# Side-chain variants of a minibinder for an AcrR family regulator

Target, an AcrR family transcriptional regulator from Micrococcales: MATAEKRPRADAVRNFERLLGTAREQFEARGAEMVFEDVARAAGLGKGTLYRHFPTRDHLLAALLSSTFDGLAGEADRLLSTRSHLEAYVAWLGEFDRMPAPYRGLRAVLMESLGDDASALAVACEPLKRSFAAIVAAVQREGLVRGGIDPDELMTVVAALPDQLRRRSPRHPWLDVVIDGTLTDAGRQARRT

Starting minibinder, 63 residues: MDDGEFLMELFLSLKQGDFRKAARILQELIDDIEDDEEDDEEDREIAARAKALLRRVRRRIAA

A model of the two together, with the target as the first chain:
């Protein structure tokens, strides 16, 4: 048990990154048809190593979505600091909508699990939820979005827009209908300006 | 904590905003690498990335 056992945490980092990189490749190729336990074999690691790093499929999915969701959270912060709040609201929802195809399927599953605060998927969404909630609060404070719009529910609605209606458009054709439905009369007036 | 489990704990702590826990995990990783007498390029790269993240985490604690 010589050399490899001398550096257990560095070895763990390498194995974690290898598993996650392999899972990302398989997910981008297969989407929801990715088989969780095949990730270990494809990475050249044992199933025990996979389960130690990712106790459930949800833990792996949370890690796969993390960089995309962190990017969206950072974009929300940038838009709030550089745009009108209505522009930030519309632009952010556009970015959320045009997530790449393999990740759109996970987005919908992720939004359905937001009611379980303890799940790894819900935890991975926390920065995203906080950032978008800040945009919604800002635009509601300005009287531009209806007061009854819950940011988590709105993300769920957008994530659920049927991909078959997208017709190769990067922007879902029903997205602007949803956005317009959230606006007050003042918000619709401001958006036309 | 199991050597395989600490990375998921780090990941979850960062998402939950538990930056003190994240900093402890990162420091333990750095110490583990730097206490080893064997020093290769890959281990140095891992330590450097952990240190960069630790600096960002510590700024969040201070804010």
């Amino acid at each position: 048990m010589a050399t490899a056992e001398k550096r257990p945490r560095a070895d763990a980092v390498r194995n974690f990154e290898r598993l996650l990189g392999t899972a990302r490749e398989q997910f981008e190729a297969r989407g929801a048809e990715m088989v969780f336990e095949d990730v270990a074999r494809a990475a050249g690691l044992g199933k025990g190593t996979l389960y130690r790093h990712f106790p459930t499929r949800d833990h792996l999915l949370a890690a796969l979505l993390s960089s995309t969701f962190d990017g969206l959270a950072g974009e929300a912060d940038r838009l709030l600091s550089t745009r009108s709040h209505l522009e930030a609201y519309v632009a952010w929802l556009g970015e959320f909508d045009r997530m790449p195809a393999p990740y759109r399927g996970l987005r919908a599953v992720l939004m359905e699990s937001l009611g379980d605060d303890a799940s790894a998927l819900a935890v991975a969404c926390e920065p995203l939820k906080r950032s978008f909630a800040a945009i919604v609060a800002a635009v509601q404070r300005e009287g531009l979005v209806r007061g009854g719009i819950d940011p988590d529910e709105l993300m769920t609605v957008v994530a659920a827009l049927p991909d078959q209606l997208r017709r190769r458009s990067p922007r879902h054709p029903w997205l602007d209908v949803v956005i317009d439905g959230t606006l007050t009369d003042a918000g619709r007036q401001a958006r036309r300006t | 904590m199991d050597d395989g489990e600490f990375l998921m704990e780090l990941f979850l702590s960062l998402k939950q905003g538990d930056f003190r826990k994240a900093a402890r995990i990162l420091q333990e990783l750095i110490d583990d690498i730097e206490d080893d007498e064997e020093d290769d390029e890959e281990d140095r790269e891992i330590a450097a990335r952990a240190k960069a993240l630790l600096r960002r985490v510590r700024r969040r604690i201070a804010a």

The site is largely helical and has two sides. One is a mostly nonpolar surface that includes target F16, F54, A62, A63, A120 and V123, and binder helix 1 lies along it. The other is the target's arginine-rich N-terminal stretch, including R7, R9 and R14, which faces acidic residues in and around binder helices 2 and 3.

All structures and binding outcomes here are computed predictions, and none comes from an experiment. Each variant is built on and compared with the baseline, the best design so far. Mutations always refer to the binder.

## Polar contacts around the site

R49Q weakens predicted binding. In the baseline, R49 on binder helix 3 forms a salt bridge with target E17. Glutamine has no charge to offer that glutamate, a likely reason for the loss, although the variant cannot be placed reliably on the target. R49 stays.

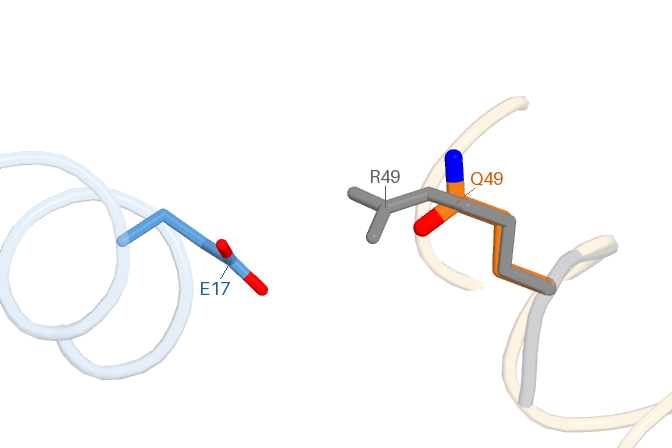
R49Q beside target E17, with the old side chain in gray, the new one in orange and the target in blue. Here and below, any dashes link polar atoms that lie close in one sampled model; a bond that most other predictions lack is treated as absent in the text.

Q16H brings a large predicted loss. Binder Q16, on helix 1, rests against target V123. A rigid imidazole ring may fit there less easily than a flexible chain, but the modelled complex is too uncertain to show what histidine does. The starting design remains the baseline.

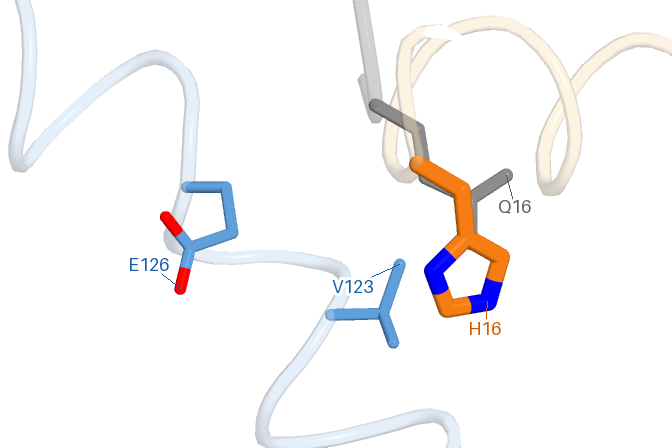
Q16H with target V123 and E126.

With Q16R/D36Q, predicted affinity rises. Binder R16 keeps the contact with target V123, plausibly through its aliphatic stem. In the loop after helix 2, binder Q36 still lies against target R7 but lacks aspartate's salt bridge, and binder E42 stops leaning on target R14. Neither mutation can be credited alone, and both enter the baseline.

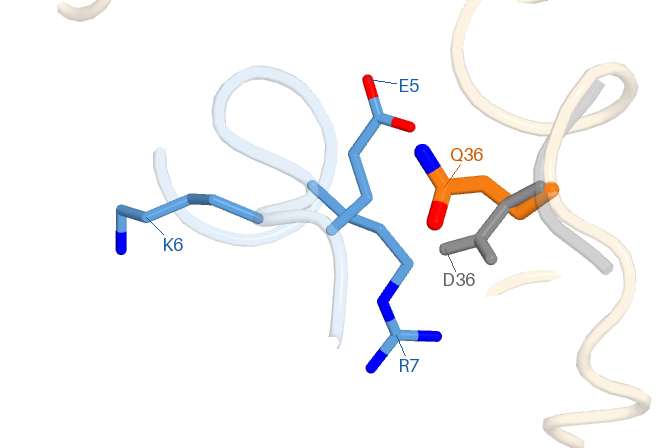
D36Q with target E5, K6 and R7.

Q36N leaves predicted binding about the same. Asparagine is a methylene shorter than glutamine, and it gives up target R7 without finding a lasting partner. That contact therefore seems to be worth little in this setting. The baseline keeps Q36.

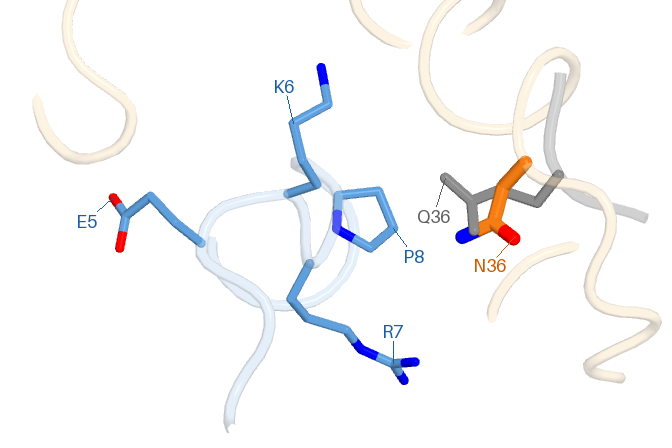
Q36N with target E5, K6, R7 and P8.

## Helix 1 and the binder's N-terminus

E5G is expected to enhance affinity. Position 5, at the start of binder helix 1, only grazes target R52 as either residue. The new contacts lie nearby: binder M1 settles against target R52, and binder D2 against target D11 and A12. Glycine allows backbone angles that other residues disfavor, which may let the terminus approach the target. G5 is carried forward.

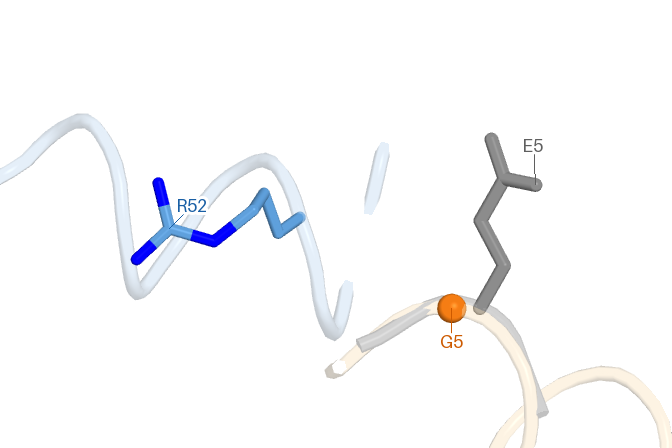
E5G near target R52.

Predicted affinity falls with G5N. Asparagine makes the same glancing contact with target R52, while binder M1 and D2 lose the contacts they had gained. Since glycine outperforms both glutamate and asparagine, backbone freedom or lack of bulk looks more important than simply removing a negative charge. G5 stays.

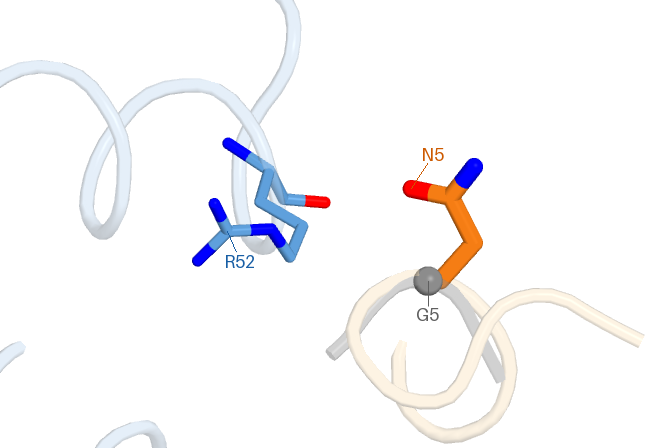
G5N near target R52.

L7Y/F11I gives weaker predicted binding. Binder L7 sits among target A12, V13 and F16, and the larger, more polar tyrosine loses A12. Binder F11 covers target A62, A63, S66 and A124, whereas isoleucine leaves them for target F16. Those small residues probably form a shallow surface that suits a broad ring.

Binder F6 picks up target V13 and binder M8 picks up target F16, but the contacts of binder M1 and D2 disappear. Either mutation could cause the loss, and neither is kept.

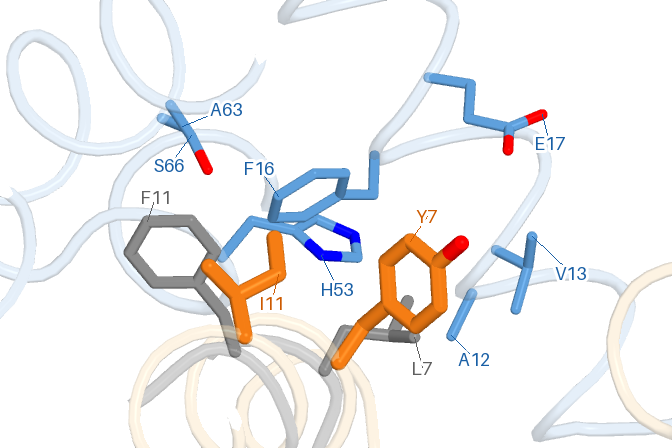
L7Y/F11I with target A12, V13, F16, E17, H53, A63 and S66.

D3F/Q36D lowers predicted affinity sharply. In the baseline, binder D3 lies against target P8, shares a backbone hydrogen bond with it and forms a salt bridge with target R9. Phenylalanine replaces that charge with bulk, while Q36D restores the starting residue. No dependable bound structure emerges, so the new contacts are unknown and the two effects cannot be separated. The baseline stands.

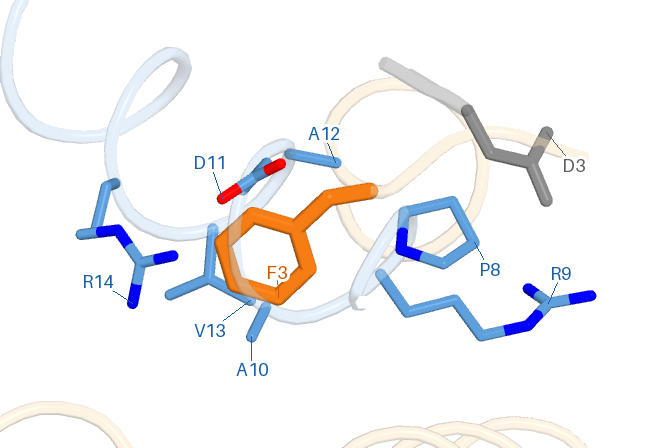
D3F, with the variant laid onto the earlier design's pose, beside target residues P8 through R14.

## Acidic residues of helix 2 and the following loop

E28W makes no clear difference to predicted affinity. The salt bridge from binder E28 to target R9 gives way to tryptophan lying against the same arginine, and binder M1 and D2 lose their target contacts. Aromatic rings can pair favorably with arginine, so one interaction may stand in for the other. E28 is retained.

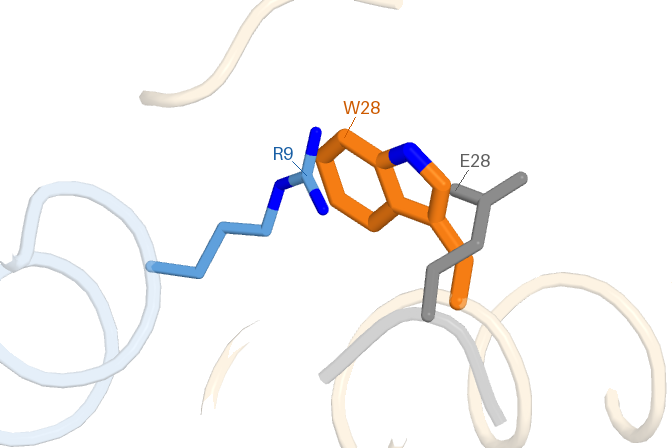
E28W beside target R9.

D39A yields a predicted gain. Neither aspartate nor alanine at this binder loop position holds a persistent contact with the target, and elsewhere the salt bridge from binder D3 to target R9 is lost. The contacts do not explain the result, though reduced repulsion within a very acidic loop is one possibility. A39 joins the baseline.

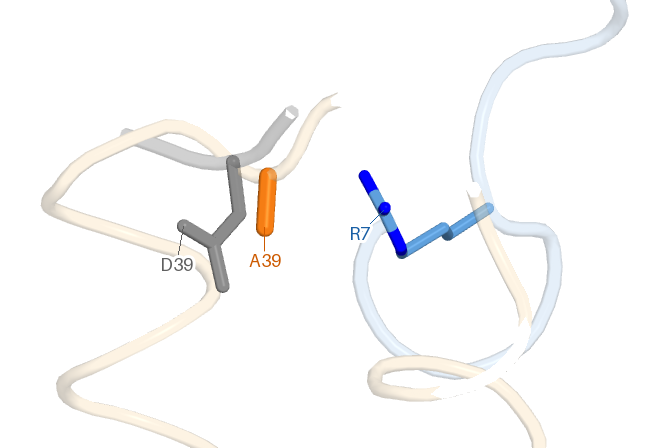
D39A with target R7.

## Nonpolar contacts and the neighboring loop

Predicted binding is much weaker with G5N/M8I. Binder position 5 still just brushes target R52, and binder I8 meets target F54 and H59 as methionine does. A stiff, β-branched side chain may adapt less well to those rings. However, G5N was already unfavorable on an earlier baseline, so the cost of M8I alone is unknown. Both are set aside.

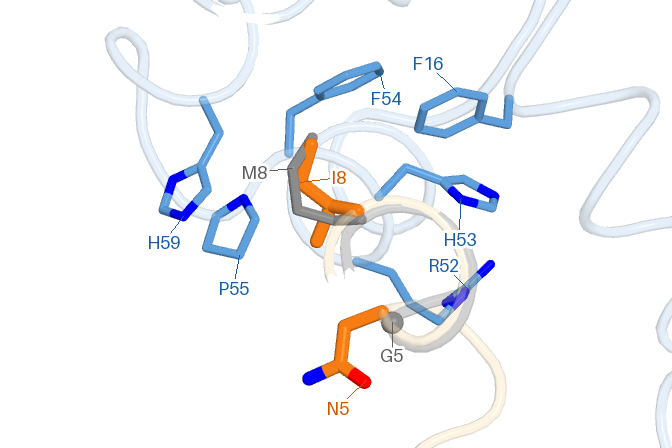
G5N/M8I with target F16, R52, H53, F54, P55 and H59.

Q36N, now on a baseline carrying G5 and A39, strengthens predicted binding. The binder side chain leaves target R7 and makes only faint contact with target P8, which offers no evident reason for a gain. The same mutation was neutral earlier, so its effect may depend on its surroundings, perhaps on A39 in the same loop. N36 is carried forward.

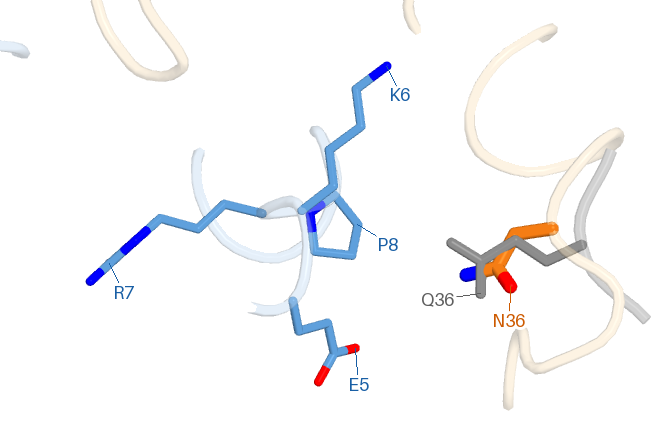
Q36N with target E5, K6, R7 and P8.

I33L is expected to reduce affinity. Both isomers touch target A10 from binder helix 2. Elsewhere, binder M1 gains contact with target R52, and binder D2 meets target D11 and forms a salt bridge with target R52. These additions do not account for a loss; isoleucine's shape may simply fit better against the alanine or within the binder. I33 stays.

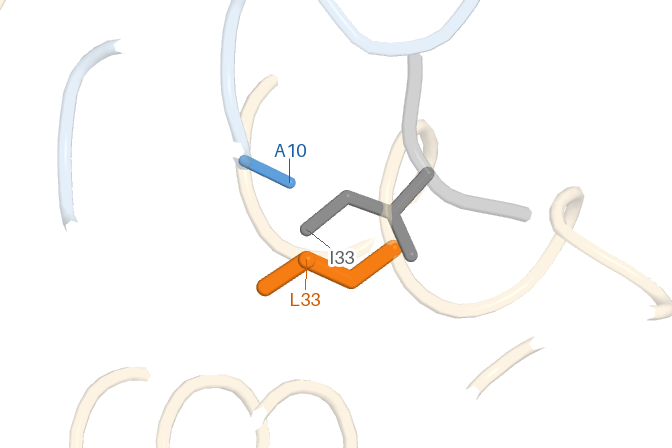
I33L beside target A10.

L12Y causes a steep fall in predicted affinity. Tyrosine keeps leucine's contacts with target A120 and V123 and adds a hydrogen bond to target H59. Nearby, binder K15 loses target A124 and gains a backbone hydrogen bond with target R130. The larger ring may shift the seating of helix 1, at a cost that new hydrogen bonds do not repay. L12 is retained.

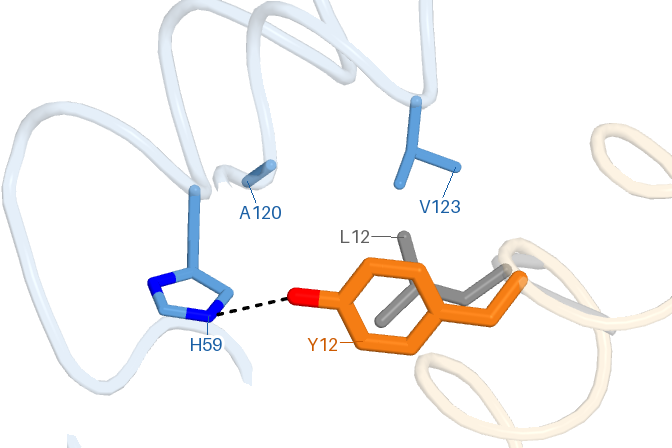
L12Y with target H59, A120 and V123.

## Along the target's first helix

R16E/D43E produces a large predicted loss. Binder E16 still touches target V123, and binder E43 preserves both the contact with target A10 and the salt bridge with target R14. Binder E42 returns to target R14, while binder L12 loses target A120. Charge reversal near target E126 could be unfavorable at binder position 16, as could the extra length at position 43, but the pair does not distinguish these explanations. The baseline is unchanged.

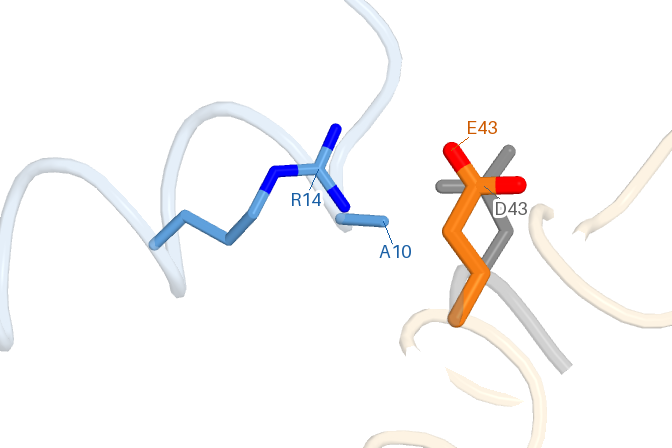
D43E with target A10 and R14.

With F6D, predicted binding is weaker. The binder's phenylalanine ring lies across target R9 and A12, whereas aspartate hardly reaches R9. Binder D43 gains a salt bridge with target R7, but the lost nonpolar coverage probably matters more. A nearby arginine does not by itself make a position suitable for an acid. F6 stays.

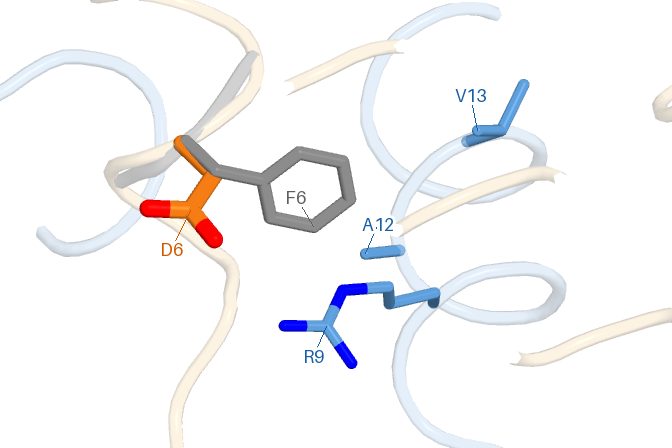
F6D with target R9, A12 and V13.

D32L is expected to reduce affinity greatly. Binder D32 sits against target R9 and hydrogen-bonds to its backbone. Leucine's side chain cannot accept that bond and contacts target K6 instead. The aspartate likely fixes helix 2 against the start of the target helix, where exposed backbone NH groups favor an acceptor. D32 is kept.

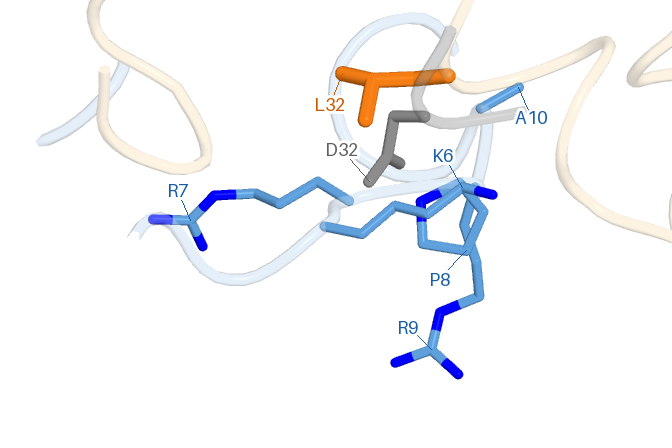
D32L with target K6, R7, P8, R9 and A10.

Predicted affinity drops far below the baseline with L29D. Binder L29 nestles against target R9 and V13. Aspartate forms a salt bridge with that arginine but abandons the valine, and binder E42 regains contact with target R14. Placing a charge in a nonpolar spot probably costs more than the ion pair returns. L29 remains.

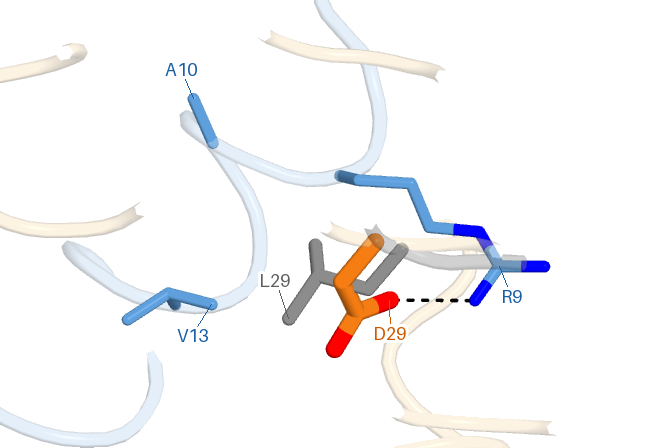
L29D with target R9, A10 and V13.

## The interface as a whole

The best design carries E5G/Q16R/D36N/D39A relative to the start. Its predicted binding is far stronger, and its interface is modelled with confidence.

Final sequence: MDDGGFLMELFLSLKRGDFRKAARILQELIDDIEDNEEADEEDREIAARAKALLRRVRRRIAA

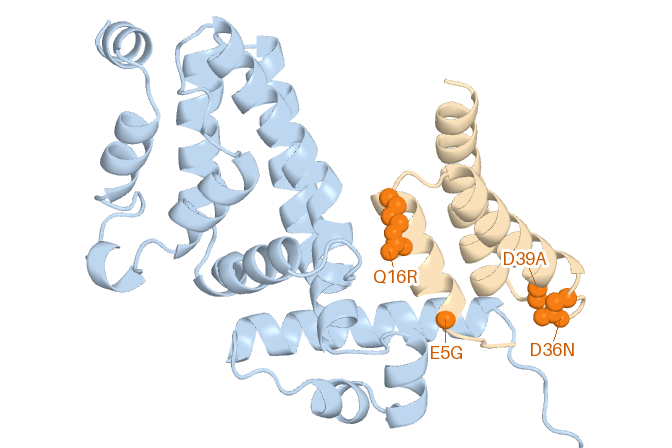
The final complex, with the target in pale blue, the binder in pale orange and side chains that differ from the start as orange spheres.

The predictions favor a nonpolar face on binder helix 1, made of F6, L7, M8, F11 and L12, covering the target from A12 and F16 to A63 and V123. Binder K15 adds polar bonds to target S66 and D70, although no variant tests it. Along the target's first helix, they favor aliphatic side chains at binder L29 and I33, an acceptor at binder D32 for the backbone of target R9, and a positive charge at binder R49 for target E17. Binder D43 pairs with target R14, and binder position 28 accepts either glutamate or tryptophan beside target R9.

At the binder's edges, the predictions favor glycine at 5, alanine at 39 and, with those in place, asparagine at 36. Arginine at 16 belongs to the best design, but its support comes only from paired mutations.

They disfavor acids at binder positions 6 and 29, tyrosine at 12, histidine at 16, and leucine at 32 or 33. Despite the target's many arginines, predicted affinity is better served by preserving a close nonpolar fit than by trading it for another salt bridge or hydrogen bond.